The target was a SIMPL domain-containing protein from Allobaculum, possibly just one domain of it: MTSVVLKTEAQKTLVCDSMEISLTIKCEGLSMQASLHRLQECSDQLMASMENAGIDPNSFSLCDIDSAAQDNPPKQRAMAKLKVRGRFDHEQLCRLWQIITAASFPVEISLSFSCDKTEETFAALEDEALRMASKRASAMGAQLGEANVSCREIEFERAEDGAGNGGLIACEAKPAEEIVSGYLAFAARPYKTLCVKAQSRWELNNE

The starting design was a minibinder of 79 residues: NPYGFDNPEKKKATKAAIKRVLEQVAKRFGIEDPQEILKNPAVIRFVFAFARGDYASAEDFRDSIIRQLARERGIPLNN

This is the structural model for those sequences.
């Protein structure tokens, strides 16, 4: 009887097909009412710019609204947060980025990428890593004259590298070249590499 | 005025009042998923108007939401 430990791995690169966009509009005013009124005006301008660029503003849901006094210097700040979840669309992101960088008011953007098939793919990679180990164990059994091959233990380790939850904050008054470069850097990251490492113990025998 | 953003209690009351109005409208039209109603542009304008204390505009936007939903679902409007 021979006992062997085999280490196998499988990997796959996925394009993240789902994206959540979070936009945060921030405004200031001399009073709570003035700050919220300005916030509505900024929101209306943003929505009009989206519509003119072919982005459906009705796809965004209002998730939060607030107004609070700020210290140093004292003033009233207002904030609104809008969210949409949908498929990854690079051209839409480029248009949105141009809109928010051209806005006369601060807009922060946060992106969260996901792949709906992440769990399904890990399961397939685990199956592949096991199949590779089984093939190697069977080949060793044949070369050693051992007719029986049995898996006694198996352990999987999942890892992922690349795109995931992430965000960029757009600042007003930025040169277009710097903003485009920063956007292109984050937009080039919608990929995930999924890896499964397997360690398995096999018994080879004629009994 | 029990609403506004002057302090945490008023903020909570304001957000709760907004939510209550939208839930009542959703319930009237049999909408189980409140996210569907939150995407209506008139709803967003209602929220902003209510939040700033412009209740006359908020009422107009609420009524606009009701008219739009009634039209889409073929439900007769009362005044």
């Amino acid at each position: 009887m021979t006992s062997v430990v085999l280490k196998t791995e499988a990997q796959k690169t996925l394009v993240c097909d789902s994206m959540e966009i979070s936009l945060t509009i921030k405004c200031e005013g001399l009073s709570m009412q003035a700050s919220l009124h300005r916030l509505q005006e900024c929101s209306d301008q943003l929505m009009a710019s989206m519509e003119n660029a072919g982005i459906d503003p009705n796809s965004f849901s209002l998730c939060d609204i607030d107004s609070a006094a700020q210290d140093n210097p004292p003033k009233q700040r207002a904030m609104a947060k809008l969210k949409v979840r949908g498929r990854f669309d690079h051209e839409q992101l480029c248009r949105l980025w141009q809109i928010i960088t051209a806005a006369s008011f601060p807009v922060e953007i946060s992106l969260s990428f996901s792949c709906d098939k992440t769990e399904e793919t890990f399961a397939a990679l685990e199956d592949e890593a096991l199949r590779m180990a089984s093939k190697r164990a069977s080949a060793m059994g044949a070369q050693l004259g051992e007719a029986n091959v049995s898996c006694r233990e198996i352990e999987f380790e999942r890892a992922e590298d690349g795109a995931g939850n992430g965000g960029l904050i757009a600042c007003e008054a930025k040169p277009a070249e710097e903003i485009v470069s920063g956007y292109l850097a984050f937009a080039a990251r919608p990929y995930k590499t999924l890896c499964v490492k397997a360690q398995s113990r096999w018994e080879l025998n004629n009994e | 005025n029990p609403y506004g953003f002057d302090n945490p209690e008023k903020k909570k009351a304001t957000k709760a009042a907004i939510k209550r109005v939208l839930e009542q409208v959703a319930k009237r039209f049999g909408i189980e998923d409140p996210q569907e109603i939150l995407k209506n542009p008139a709803v967003i304008r209602f929220v902003f108007a209510f939040a700033r204390g412009d209740y006359a505009s908020a009422e107009d936007f609420r009524d606009s939401i009701i008219r739009q939903l009634a039209r889409e679902r073929g439900i007769p409007l009362n005044n």

The site discussed here comprised a helical stretch of the target from Met32 to Met47, the segment from Pro57 to Ser67, which runs into a strand, and the strand residues Ala80 and Leu82. All structures and binding changes came from a computational model and were not measured. Each mutant was built on the best design so far, the reference. At first that was the starting design, which the model could not place on the target with confidence.

The first mutant was p.Lys15Pro, in the binder's first helix, where the lysine had no assignable partner. The model said it weakened the interface. The mutant had no reliable placement either. Proline lacks the amide hydrogen that a helix needs, which may have added to any cost of losing the lysine.

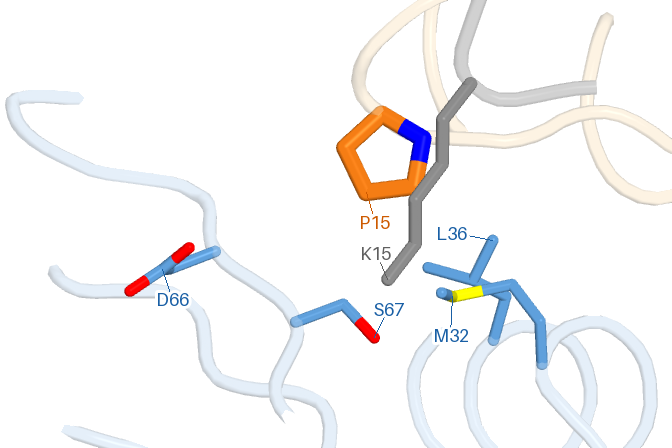
The p.Lys15Pro swap near target Met32, Leu36, Asp66 and Ser67, with the old binder overlaid on the new pose; in the close-ups the old side chain is gray, the new one orange and target residues blue. Only one of the repeated predictions is pictured each time, with dashes for its possible hydrogen bonds; the text counts only contacts that most of the models share.

The swap p.Arg45Val removed a long, charged side chain of unknown contacts from the binder's third helix. Its predicted effect was to impair binding. No dependable pose emerged, although a short, β-branched residue is generally a poorer helix former than arginine.

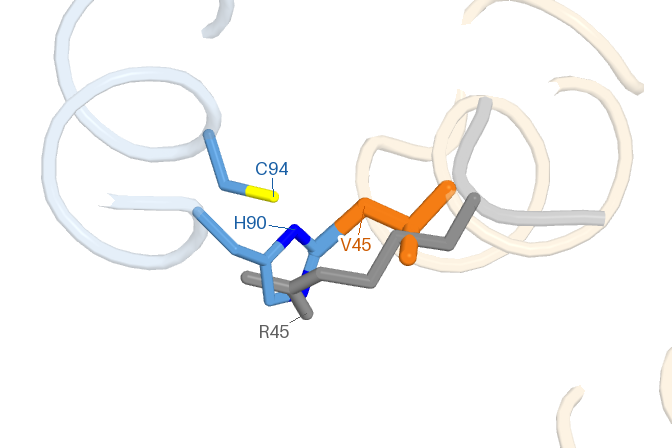
The p.Arg45Val swap near target His90 and Cys94, with the old binder overlaid on the new pose.

At the same position, p.Arg45Lys kept the positive charge. Predicted affinity turned out lower, and the placement stayed uncertain. Since valine and lysine both lost ground, arginine's reach or its guanidinium group may have mattered beyond charge alone.

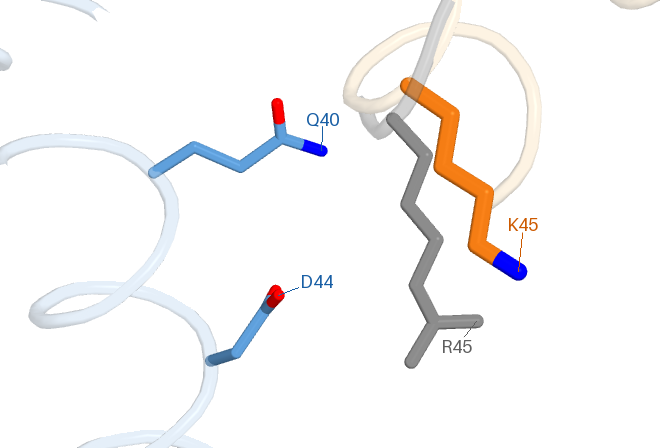
The p.Arg45Lys swap with target Gln40 and Asp44.

In p.Asp6Phe/p.Leu38Tyr, aromatic rings replaced a loop aspartate and a leucine in the binder's second helix, neither with known partners. The change hurt modelled binding. The extra surface brought no settled pose, and the cost could not be divided between the swaps.

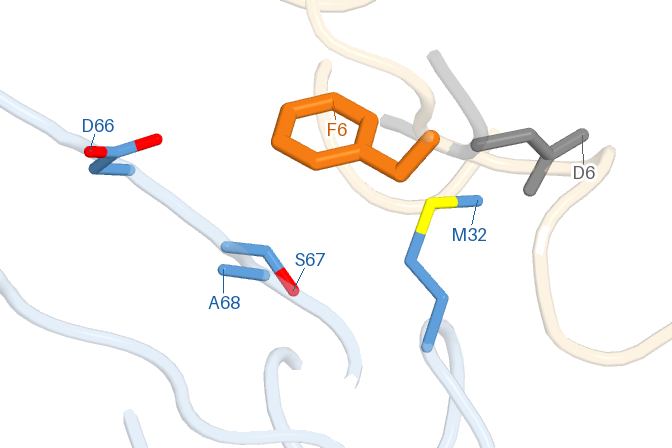
The p.Asp6Phe swap with target Met32, Asp66, Ser67 and Ala68.

The mutant p.Asp6Arg/p.Ala51Arg reversed the charge at that loop position and added another arginine in the third helix, again where the contacts were unknown. According to the prediction, it bound worse than the reference. Its position on the target remained unresolved, and either arginine could have been responsible.

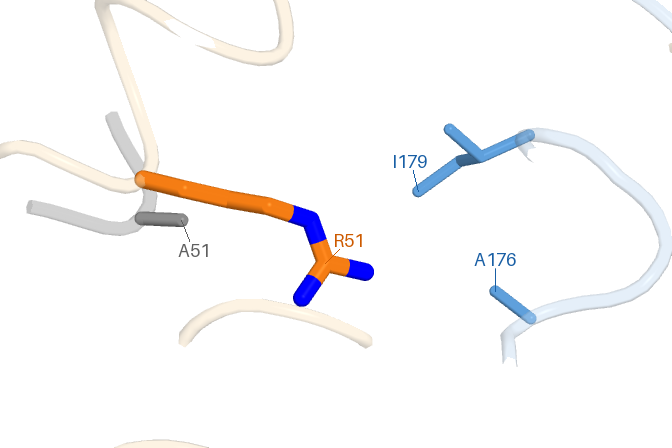
The p.Ala51Arg swap near target Ala176 and Ile179, with the old binder overlaid on the new pose.

With p.Lys15Met/p.Leu38Arg, the first helix lost a charge and the second gained one, at positions still without defined partners. For this mutant, the computed strength of binding shrank. There was no trustworthy interface from which to read a cause.

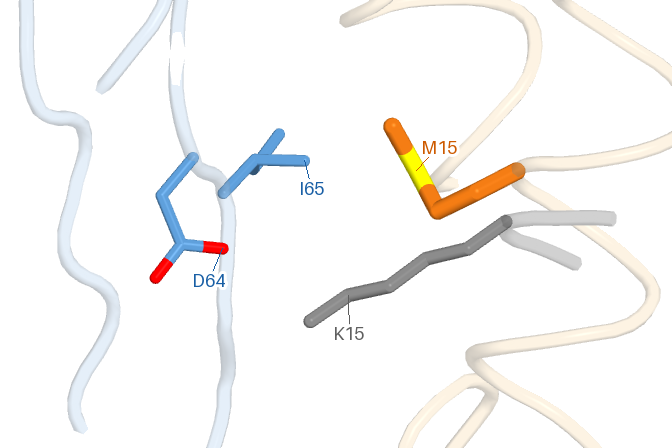
The p.Lys15Met swap with target Asp64 and Ile65.

Next, p.Lys15Phe put a ring in place of the same lysine. The model reported a weaker interface and again could not settle on a pose. Proline, methionine and phenylalanine all lack lysine's charged amine, a plausible common cause, though methionine had come with a second swap.

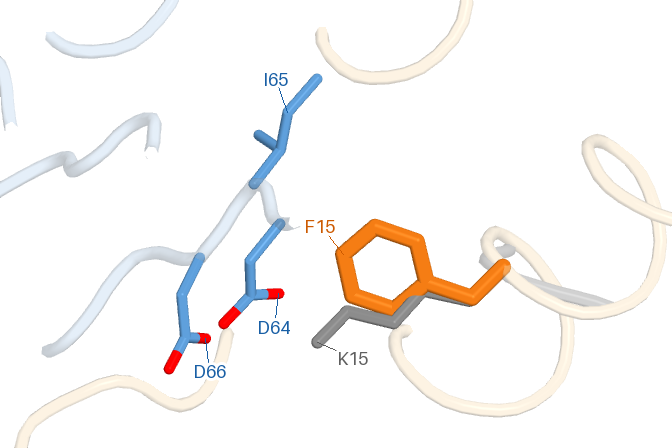
The p.Lys15Phe swap with target Asp64, Ile65 and Asp66.

The swap p.Arg52Lys was a conservative exchange in the third helix, at an arginine with no established contacts. It was expected to impair binding. The pose was still unreliable, so I could only guess that lysine's shorter reach and fewer hydrogen-bond donors counted against it.

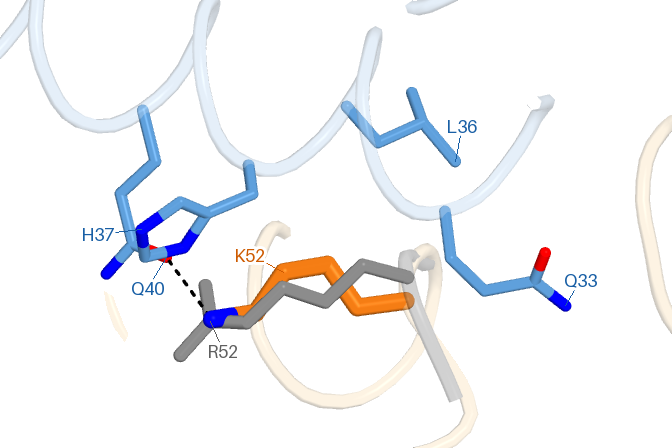
The p.Arg52Lys swap with target Gln33, Leu36, His37 and Gln40.

In p.Lys11His/p.Gln35Phe, rings replaced flexible polar side chains in the first and second helices, whose partners were likewise undetermined. Computed affinity came out lower. With both swaps made together and no firm placement, the loss had no structural explanation.

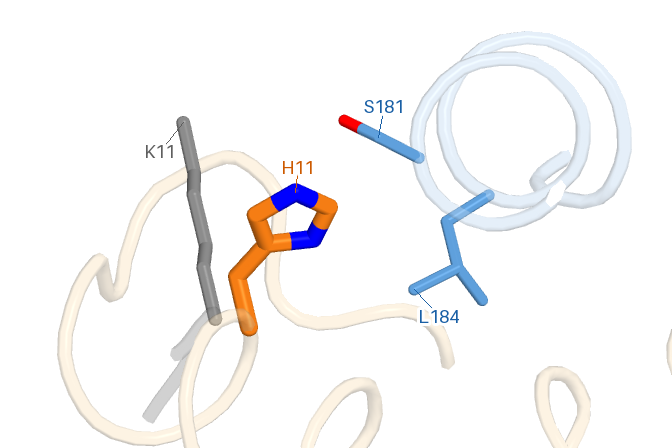
The p.Lys11His swap near target Ser181 and Leu184, with the old binder overlaid on the new pose.

The mutant p.Lys11Glu reversed that lysine's charge and changed nothing else. This hurt predicted binding and left the binder without a convincing pose. Both replacements at position 11 gave up a dependable positive charge, which may have been useful against a site bearing several aspartates.

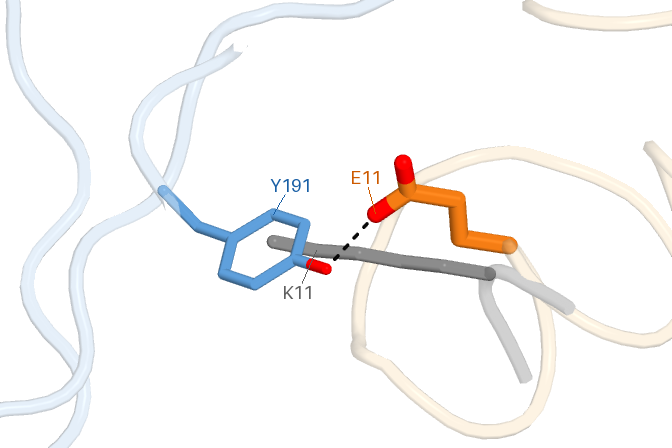
The p.Lys11Glu swap near target Tyr191, with the old binder overlaid on the new pose.

With p.Arg52Trp, a large indole replaced the third-helix arginine, its contacts still unknown. The prediction had this mutant binding worse than the reference, which remained the starting design. No secure pose appeared. Neither charge alone nor bulk alone seemed able to stand in for Arg52.

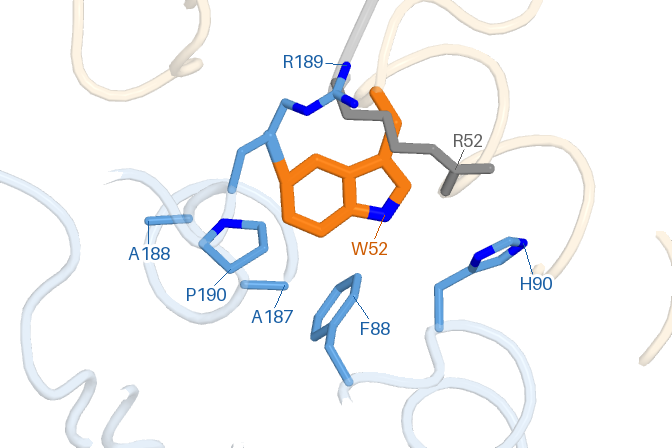
The p.Arg52Trp swap near target Phe88, His90 and Ala187 to Pro190, with the old binder overlaid on the new pose.

The mutant p.Phe48Val/p.Ala49Ser altered two neighbours in the third helix, trimming a ring and adding a hydroxyl where no contacts could be assigned. Its predicted strength of binding grew greatly, and it became the reference. The model now placed the binder confidently, with Val48 against target Leu36, Gln40 and Ile65, bridging the helix and the strand. Ser49 made no consistent contact with the target. The valine suited this largely hydrophobic patch, but the paired swaps did not by themselves show which one had produced the gain.

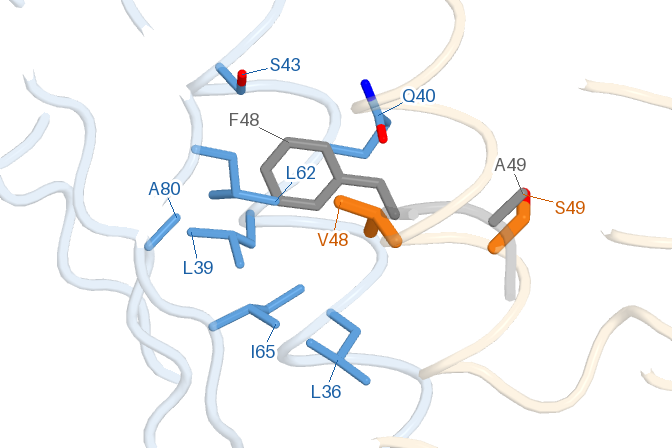
The p.Phe48Val/p.Ala49Ser swaps with target Leu36, Leu39, Gln40, Ser43, Leu62, Ile65 and Ala80.

On that background, p.Val48Phe restored the ring where valine had touched target Leu36, Gln40 and Ile65. The model said it strengthened the interface, and this mutant became the reference, carrying Ser49 forward. Phe48 kept Gln40 and Ile65, gave up Leu36 and reached Leu39, Ser43 and Ala80, while binder Lys15 gained a salt bridge to target Asp66. The ring probably filled the space between helix and strands more completely.

The reversion also isolated p.Ala49Ser, now the only difference from the start, as the source of the large predicted gain over that design. The contacts did not explain this. An indirect effect on how the third helix sat within the binder was possible, but unproven.

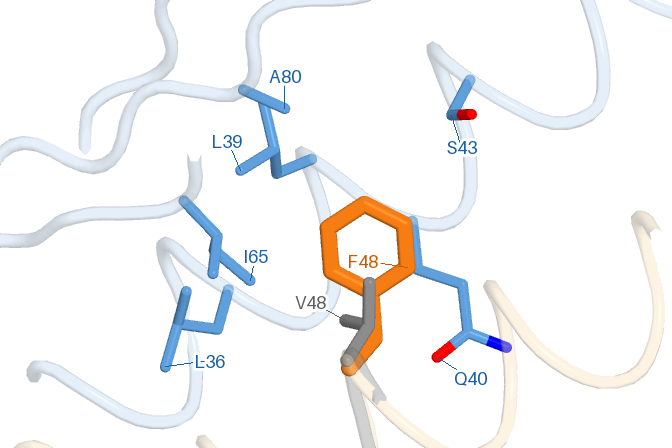
The p.Val48Phe swap with target Leu36, Leu39, Gln40, Ser43, Ile65 and Ala80.

The mutant p.Ile44Val/p.Arg45Tyr changed two residues on the contacting side of the third helix. Ile44 had rested on target Met47 and Leu62, and Arg45 had lain against Gln40 and Asp44, forming a salt bridge with the latter. The pair was predicted to impair binding severely. The binder lost its defined pose. Tyrosine could not replace the ion pair and valine offered one carbon less for packing, so either or both may have contributed.

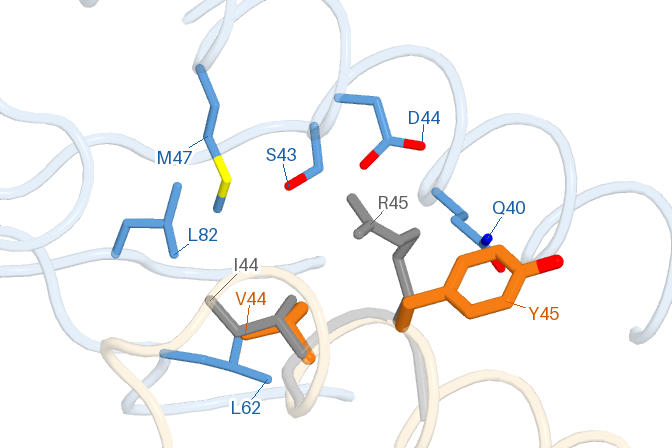
The p.Ile44Val/p.Arg45Tyr mutant overlaid on the earlier design's pose, with target Gln40, Ser43, Asp44, Met47, Leu62 and Leu82.

The swap p.Leu38Ile exchanged isomers in the second helix, where the leucine had packed on target Leu62 and shared a backbone-to-backbone hydrogen bond with it. Modelled affinity turned out lower. Ile38 kept both interactions, but binder Gln35 lost its hydrogen bond to the Leu62 backbone. Branching closer to the main chain may have shifted the helix enough to spoil that neighbouring bond.

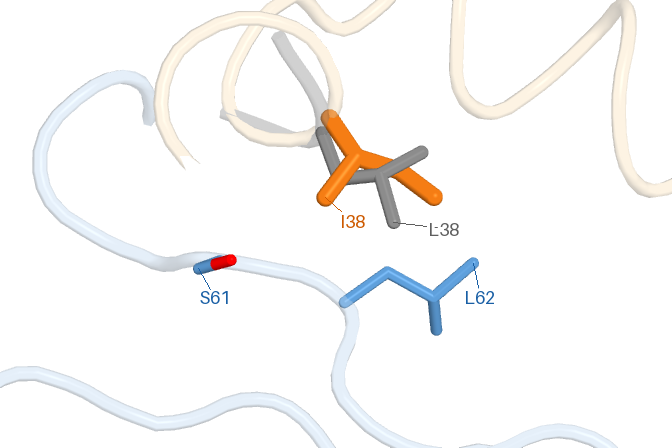
The p.Leu38Ile swap with target Ser61 and Leu62.

In p.Leu38Asn, a polar side chain of similar shape replaced the same leucine against target Leu62. The change was about neutral for predicted binding, and the reference was kept. Asn38 preserved the packing and the main-chain bond and added a hydrogen bond to the Leu62 backbone. Elsewhere, binder Asp6 lost contact with target Met32, and binder Pro41 and Ile44 both came away from target Met47, perhaps cancelling the benefit. Asparagine, like leucine, branches at the γ carbon, so shape seemed to matter more here than hydrophobicity.

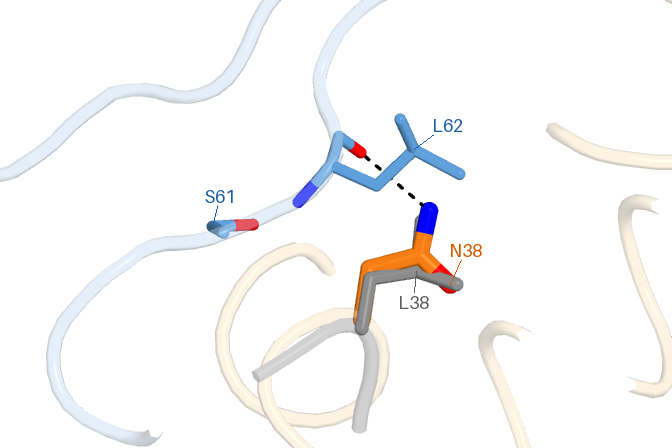
The p.Leu38Asn swap with target Ser61 and Leu62.

The mutant p.Arg45Leu/p.Val47Glu replaced the arginine that touched target Gln40 and paired with Asp44, along with a valine that sat on target Leu62 and Ile65. According to the prediction, it bound far worse than the reference. It could no longer be placed with confidence. Removing a salt bridge and pressing a carboxylate against hydrophobic side chains were both plausible causes, and their shares could not be separated.

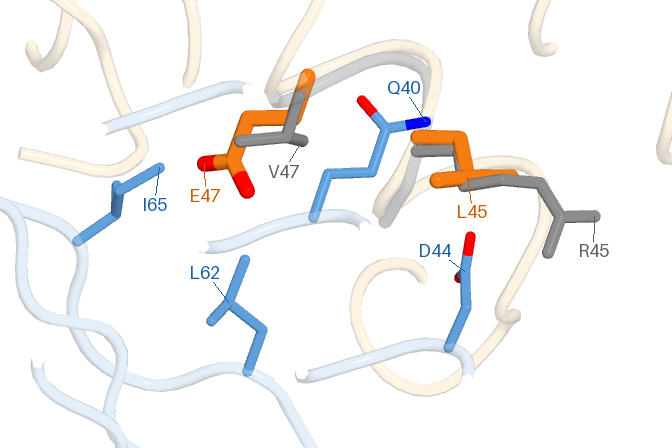
The p.Arg45Leu/p.Val47Glu mutant overlaid on the earlier design's pose, with target Gln40, Asp44, Leu62 and Ile65.

The best design overall was therefore the start plus p.Ala49Ser, with a confidently modelled interface and far better predicted binding: NPYGFDNPEKKKATKAAIKRVLEQVAKRFGIEDPQEILKNPAVIRFVFSFARGDYASAEDFRDSIIRQLARERGIPLNN

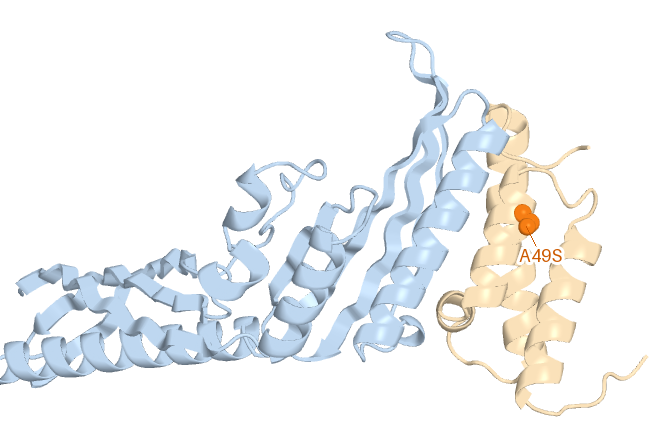
The whole final complex, with the target pale blue, the binder pale orange and the side chain that differs from the start as orange spheres.

For this target, the predictions favored a hydrophobic centre supplied by the binder's third helix. Phe48 did better than valine between target Leu39, Ile65 and Ala80, and beside it Ile44 and Val47 covered target Met47, Leu62 and Ile65. Binder Phe5 and Pro41 extended the packing, toward target Met32 and Met47 respectively. Serine was strongly preferred to alanine at binder position 49, although it had no steady partner on the target.

Around that centre, the model favored positive side chains and hydrogen bonds to the target's strand. Binder Arg45 paired with target Asp44, and Arg52 lay over Gln33, Leu36 and His37 while bonding to Gln40. Binder Lys11 and Lys15 both paired with target Asp66 and bonded to the backbone of Ser67 and Ile65 respectively. In the second helix, Gln35 bonded to target Ser61 and Leu62, Lys39 lay along Asn58 to Ser61, and position 38 accepted leucine or asparagine against Leu62.

The predictions argued against β-branching at binder position 38, against losing the lysines at 11 and 15, and against replacing either arginine, even with lysine, though the single swaps at those basic positions were made before the binder had a reliable pose. The largest predicted losses came from removing Arg45 while also shortening Ile44 or putting a charge in place of Val47.